Designing a minibinder against a group II intron maturase domain

The target is a group II intron maturase-specific domain protein from Chthoniobacter flavus, possibly just one domain of the full protein. Its site combines strands, loops and helices, with many aromatic side chains. The binder is a 68-residue, four-helix protein.

Target sequence: MKERLARWLQSRGLALNETKTRVVQSCESGFEFLGFTFRWQQSKKGTPYVHTEPSPAAKQSLRNRVRELTRRSTTWRVTGQTVHEINQVTRGWGNYFALAHYHRSFRQLNDFVAHRLRQWLWRKHGNRSGKFKHWTNRTLFDTYGLYEMPIRMAS

Starting binder: SPSFEDYMNNPDAEEFMRLLVELRRAMAEGDDARVEEILDQMEAIARANGLDPALIRRAGQAMRDRIQ

Computed backbone of the complex, before any changes:
Amino acid sequence: MKERLARWLQSRGLALNETKTRVVQSCESGFEFLGFTFRWQQSKKGTPYVHTEPSPAAKQSLRNRVRELTRRSTTWRVTGQTVHEINQVTRGWGNYFALAHYHRSFRQLNDFVAHRLRQWLWRKHGNRSGKFKHWTNRTLFDTYGLYEMPIRMAS
Amino acid sequence: SPSFEDYMNNPDAEEFMRLLVELRRAMAEGDDARVEEILDQMEAIARANGLDPALIRRAGQAMRDRIQ
């Protein structure tokens, strides 16, 4: 019974402390629910807290959607339409996951999305002298209107 | 596996995250009655969405033990 419960909890990312005198805080992996990963962590001062971040599957889902919108076969589309469709996906994803400890995940995914759009523009317009260098992340966010998910908590 | 769009259209997701924030505050304030109310609500959401509610109760206890 106890081993069966322990296996079940472990499949959910939880651990059952054994009664055989282990006075050790176990390092639990946490659990996933509603697209979030919940993990026990400690601050730099050693204060424990529950870290909440987008799950790996949720992040992969965003990547996959952006890949679909930026495939080589879509370069016939007007750039503004492609940016608009990307923004619909990233705004929705970002609004939902803004409830979490999101800044690292948002930074990583903003970089991914910008990179995909840059490559898409490269394929669409060809390798003309210097054009790829002009599509900096800042230009894509500011000039092309690519949505940038926030990388700081709102105060 | 479910996509984030499935979660975005699920009102339980927003409520669960709101309750998680309130749970942390109630635990930090030592409001045990409020903690139990919040855990009951989170367990109901877990049950409705196919997660074993015992995971919520155990996670809440582990959080309480770590705060104290």

Structures and outcomes alike are computed, not measured: each verdict reflects how a prediction model rates that variant's interface. Every step alters the current lead, the best design so far.

1. Q: What does Ala28Arg do in binder helix 2, where alanine has no steady target contact? A: It scores above the start and becomes the current lead. The arginine only grazes target Thr47. Its length may help it reach the edge of the site, though so light a contact explains little.

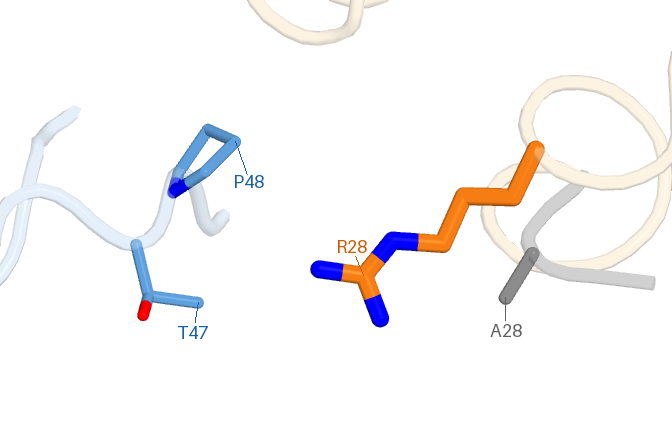
Ala28Arg near target Thr47 and Pro48, with the old side chain gray, the new one orange and target residues blue. Each close-up shows one of several predicted models, with close polar atoms joined by dashes; the text goes by what most predictions agree on, which may be fewer bonds.

2. Q: Binder Arg58, in helix 4, just brushes target Cys27. How does Arg58Gln fare? A: It scores far below the current lead and is dropped. The model no longer places the binder confidently. Arginine's charge or reach may matter, but its faint contact does not account for the drop.

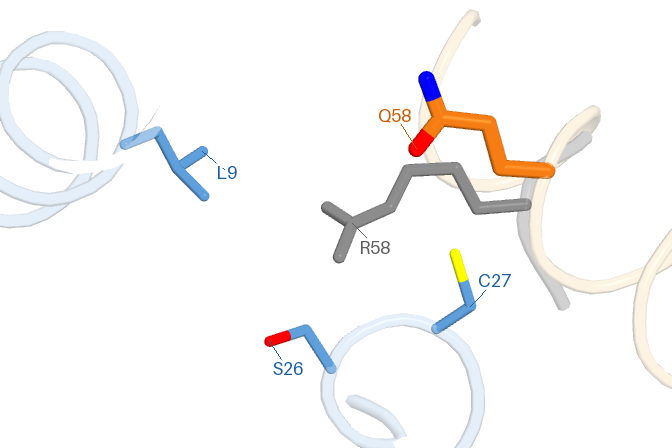
Arg58Gln laid onto the earlier pose, near target Ser26 and Cys27.

3. Q: Ala62, also in binder helix 4, lightly touches target Cys27. What comes of Ala62Glu? A: It is predicted to be tolerated, with no clear gain, so the current lead stays. The glutamate rests against target Trp40 and hydrogen-bonds to it. The cost of taking a charged group out of water may offset that bond.

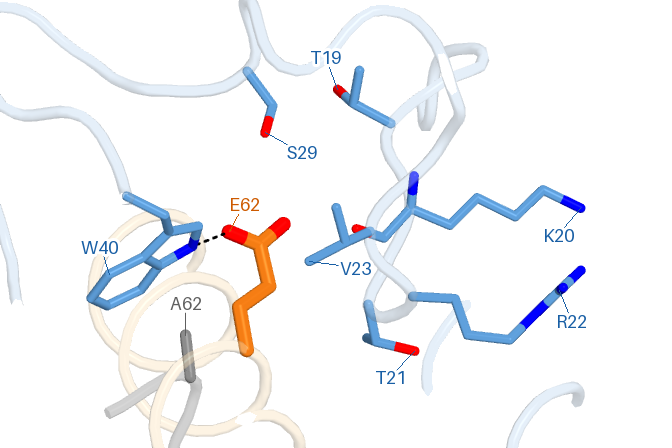
Ala62Glu with target residues including Arg22, Ser29 and Trp40.

4. Q: Binder Tyr7, in helix 1, lies against target Leu34, Gly35 and Tyr96. What happens with Tyr7Phe? A: The change is predicted to be damaging and is not kept. Phenylalanine touches the same residues, but the pose shifts. The missing hydroxyl may help position the ring, although no hydrogen bond is seen that would confirm this.

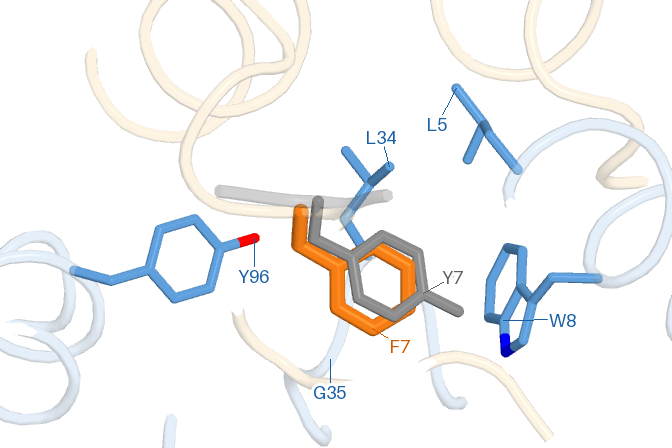
Tyr7Phe with target Leu34, Gly35 and Tyr96, the old binder laid onto the new pose.

5. Q: How about Met17Leu in binder helix 2, where methionine nestles against target Phe38, Thr52 and Leu99? A: The variant is inferior by the score and is set aside. The pose moves, leucine meets target Phe36 and Tyr96 instead, and binder Leu55 picks up target Phe31. A flexible, unbranched chain probably fits this hollow better than a branched one.

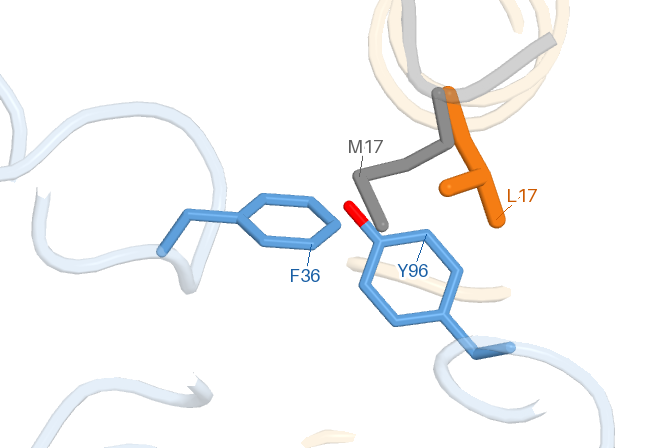
Met17Leu with target Phe36 and Tyr96, the old binder laid onto the new pose.

6. Q: Binder Arg24, in helix 2, leans on target Tyr49. What does Arg24Gln bring? A: It is predicted to be advantageous and is carried forward. Glutamine sits against target Val50 and hydrogen-bonds to its backbone. Binder Arg28 also bonds to the backbone of target Pro48, and binder Leu55 meets target Phe31, while the salt bridge from binder Glu5 to target Arg65 disappears. The shorter amide likely suits the strand's exposed backbone.

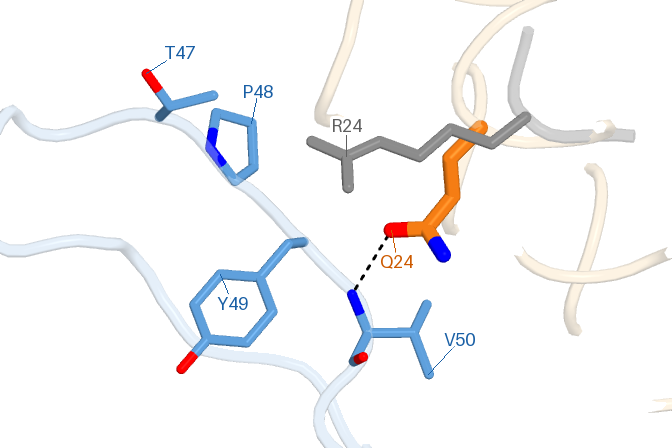
Arg24Gln beside target Thr47, Pro48, Tyr49 and Val50.

7. Q: With binder Arg58 now resting on target Cys27, what does Arg58Gln do in this background? A: Again it scores far below the current lead and is discarded. No reliable pose emerges. The repeat suggests that arginine here helps settle the docking, by a route the contacts do not reveal.

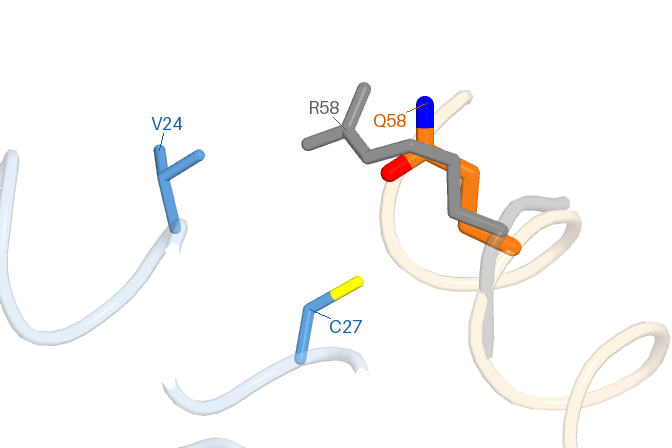
Arg58Gln laid onto the earlier pose, near target Val24 and Cys27.

8. Q: What follows from Ser1Gly + Met17Pro + Leu51Ile + Arg58Gln? Binder Ser1 has no steady contact, Met17 touches target Phe36, Phe38, Thr52 and Leu99, loop residue Leu51 touches target Phe31 and Phe33, and Arg58 touches target Cys27. A: The set is far inferior by the score and is dropped. The binder's placement becomes uncertain. Proline could disrupt helix 2, but Arg58Gln alone already gives this result, so the other changes cannot be judged.

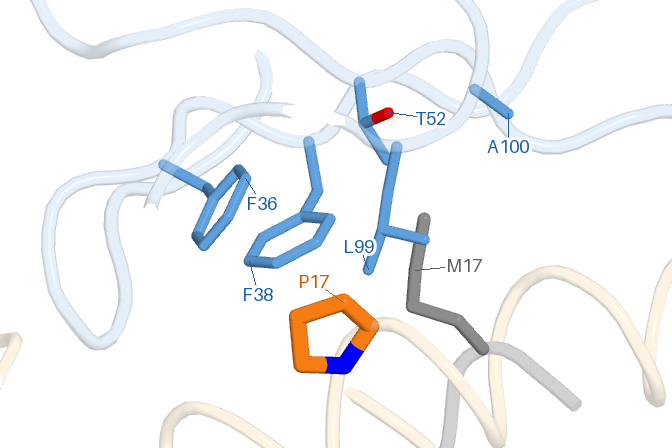
Met17Pro with target Phe36, Phe38, Thr52, Leu99 and Ala100.

9. Q: How does Phe4Tyr + Ala13Val + Glu14Asp + Arg66Asn compare? Binder Phe4 contacts target Ser61 and Trp93, Ala13 target Tyr96, Glu14 target Leu99, and Arg66 target Trp40 and Pro48. A: It is predicted to be severely damaging and is not kept. Tyr4 adds target Phe97 and Val13 adds target Leu34, but Asp14 only skims target Leu99 and Asn66 merely grazes target Gln42. Binder Leu55 and Arg58 lose their hold on target Phe31 and Cys27. A loosened helix 4 is a plausible cause, though no single change can be blamed.

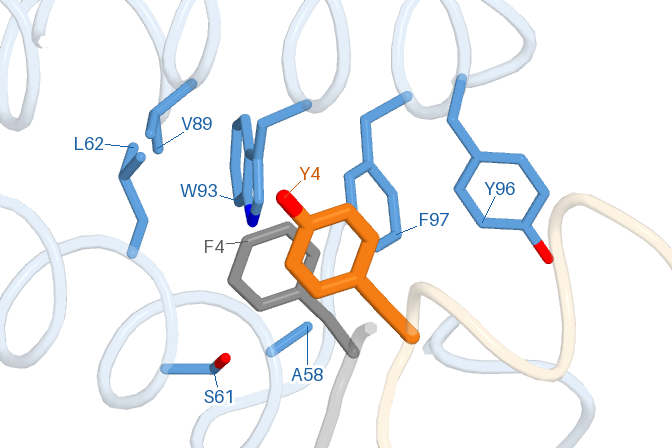
Phe4Tyr with target residues including Ser61, Trp93 and Phe97.

10. Q: Binder Arg66, late in helix 4, lies across target Trp40 and Pro48. What about Arg66Leu? A: It scores below the current lead, which stays. Leucine keeps Pro48 but misses Trp40, and binder Leu55 and Arg58 again lose target Phe31 and Cys27. Arginine's length and flat, charged tip probably suit the tryptophan ring, which asparagine also fails to reach.

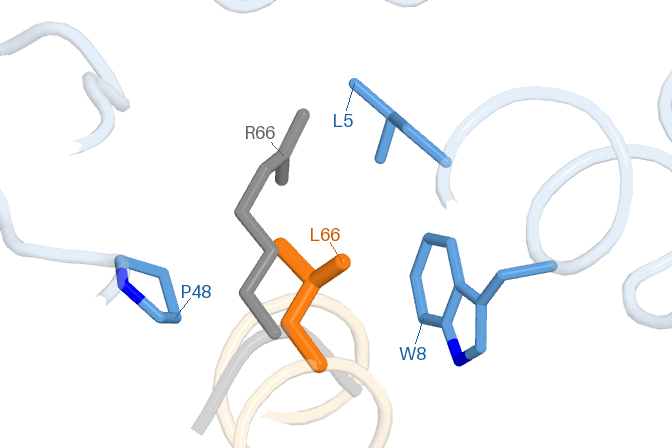
Arg66Leu with target Leu5, Trp8 and Pro48, the old binder laid onto the new pose.

11. Q: What does Phe4Leu + Leu55Thr + Ala59Met + Ala62Glu do? Binder Phe4 touches target Ser61 and Trp93. In helix 4, Leu55 touches target Cys27 and Phe31, Ala59 touches Phe31, and Ala62 grazes target Trp40. A: The combination is superior by the score, and all four changes are kept. Leu4 retains Trp93, Thr55 and Met59 both meet Phe31, and Glu62 lies against Trp40 and hydrogen-bonds to it. Binder Arg58 and Met63 let go of target Cys27 and Val50. Ala62Glu was neutral alone, so the gain presumably involves the other changes.

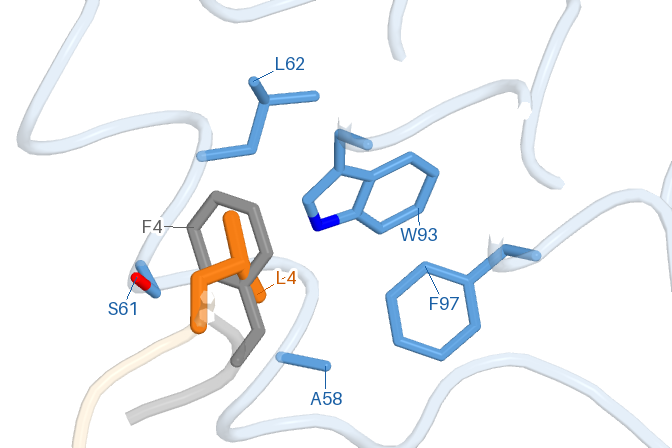
Phe4Leu with target residues including Ser61, Trp93 and Phe97.

12. Q: Where does Leu4Met + Tyr7Trp + Glu14Leu + Phe16Trp land? Binder Leu4 contacts target Trp93, Tyr7 target Leu34, Gly35 and Tyr96, Glu14 target Leu99, and Phe16 target Phe31, Phe33 and Phe38. A: Below the current lead, so it is dropped. Met4 and both tryptophans reach more of the target, while Leu14 hardly meets Leu99. The pose shifts, costing binder Glu62 its bond to target Trp40, Ala13 its contact with target Leu34, and Met17 its contact with target Phe36. The larger rings may crowd the interface, but neither is tested alone.

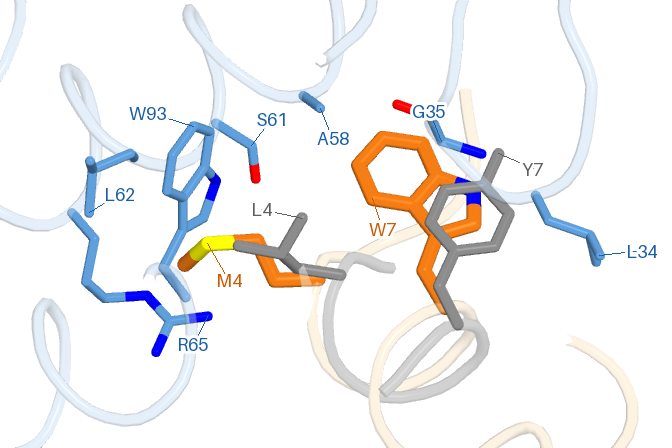
Tyr7Trp + Leu4Met with target residues including Leu34, Gly35, Arg65 and Trp93.

13. Q: What is the effect of Val21Pro in binder helix 2, where valine makes no steady target contact? A: It scores about level with the current lead and is not adopted. Proline makes no contact either, though binder Gln24 gains one with target Tyr49. Proline usually strains a helix, a cost this interface prediction may not capture.

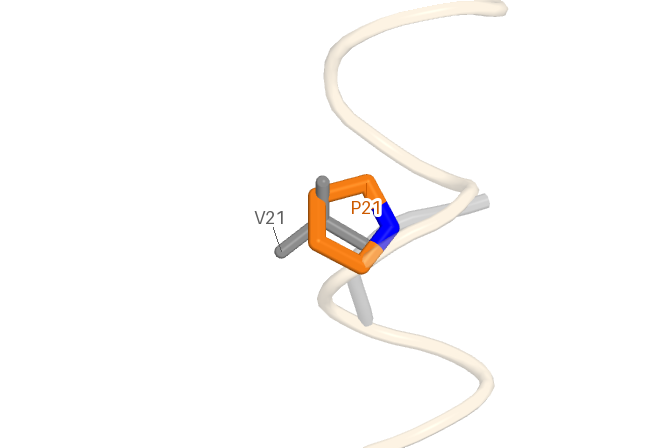
Val21Pro, with no target residue close enough to draw.

14. Q: Glu43, in binder helix 3, has no steady target contact. What is the effect of Glu43Val? A: It scores above the current lead and replaces it. Valine does not touch the target either. However, binder Asp52 forms a salt bridge with target Arg22, Ala54 meets target Val24, and Met59 moves from target Phe31 to Cys27. The effect seems indirect, perhaps a subtle resettling of the binder's helices.

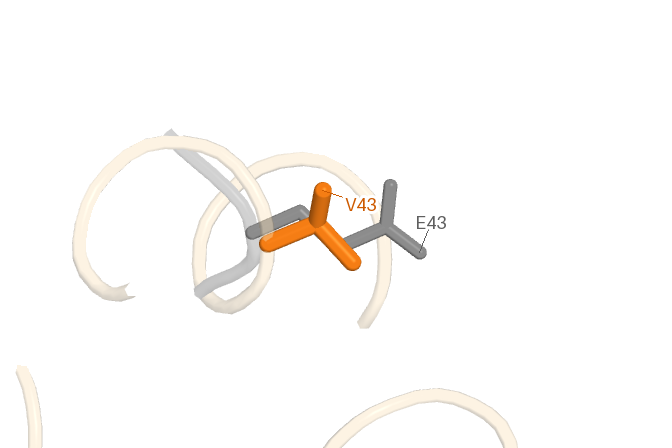
Glu43Val, with no target residue close enough to draw.

15. Q: Binder Glu62 now rests on target Trp40 and hydrogen-bonds to it, to Ser26 and to the Cys27 backbone. How does Glu62Met fare? A: It is predicted to be damaging, and glutamate stays. Methionine keeps the Trp40 contact but none of the bonds. The Asp52 and Ala54 contacts from step 14 vanish, and binder Met59 returns to target Phe31. Glutamate probably pays off once it has several polar partners, which it lacked in step 3.

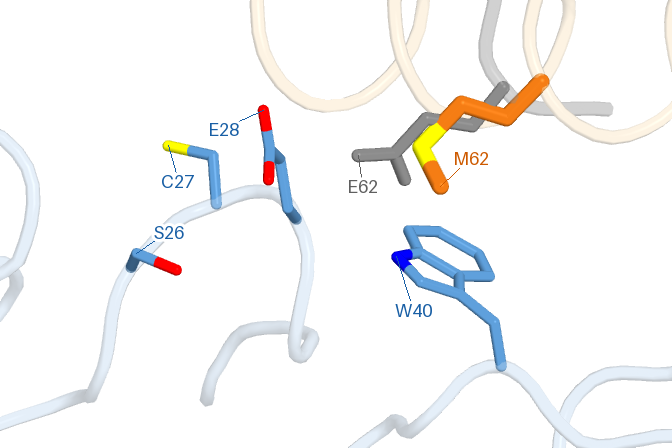
Glu62Met with target Ser26, Cys27, Glu28 and Trp40.

16. Q: Binder loop residue Asn10 skims target Leu34. What does Asn10Thr do? A: It is predicted to be tolerated, without improving on the current lead, and is not kept. Threonine meets target Tyr96, but binder Tyr7 loses target Leu34 and Tyr96, and Met8 loses target Gly92. The gain and losses may roughly cancel.

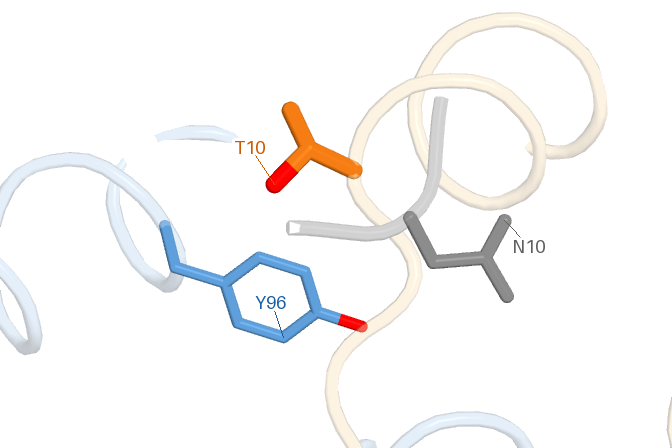
Asn10Thr with target Tyr96, the old binder laid onto the new pose.

The best design overall comes from step 14 and carries Phe4Leu + Arg24Gln + Ala28Arg + Glu43Val + Leu55Thr + Ala59Met + Ala62Glu. It scores far above the start, with a confidently predicted interface.

Final binder: SPSLEDYMNNPDAEEFMRLLVELQRAMREGDDARVEEILDQMVAIARANGLDPATIRRMGQEMRDRIQ

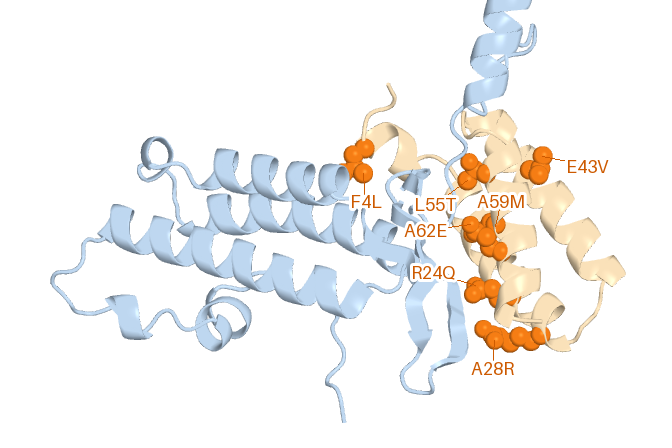
The final complex, target pale blue and binder pale orange, with side chains that differ from the start as orange spheres.

So what does this target want? The predictions favor a hydrophobic center. Binder Tyr7, Met8 and Ala13 gather around target Tyr96, while Phe16, Met17, Leu20, Ile45 and Leu51 cover the patch formed by target Phe31, Phe33, Phe36 and Phe38. Close substitutes are not safe here: tyrosine outscores phenylalanine at position 7, and methionine outscores leucine at 17.

At the rim, they favor polar side chains with well-placed partners. Binder Gln24 and Arg28 bond to the backbone of target Val50 and Pro48, Asp52 pairs with target Arg22, and Glu62 bonds to target Ser26, Cys27 and Trp40. Binder Arg66 lies on target Trp40 and forms a salt bridge with Glu28. Valine is preferred to glutamate at binder position 43, despite making no contact.

Above all, the predictions argue against swapping binder Arg58 for glutamine. They also disfavor replacing Glu62 with methionine or Arg66 with leucine, and caution against enlarging several central side chains at once, since extra contacts can come with a poorer modelled fit.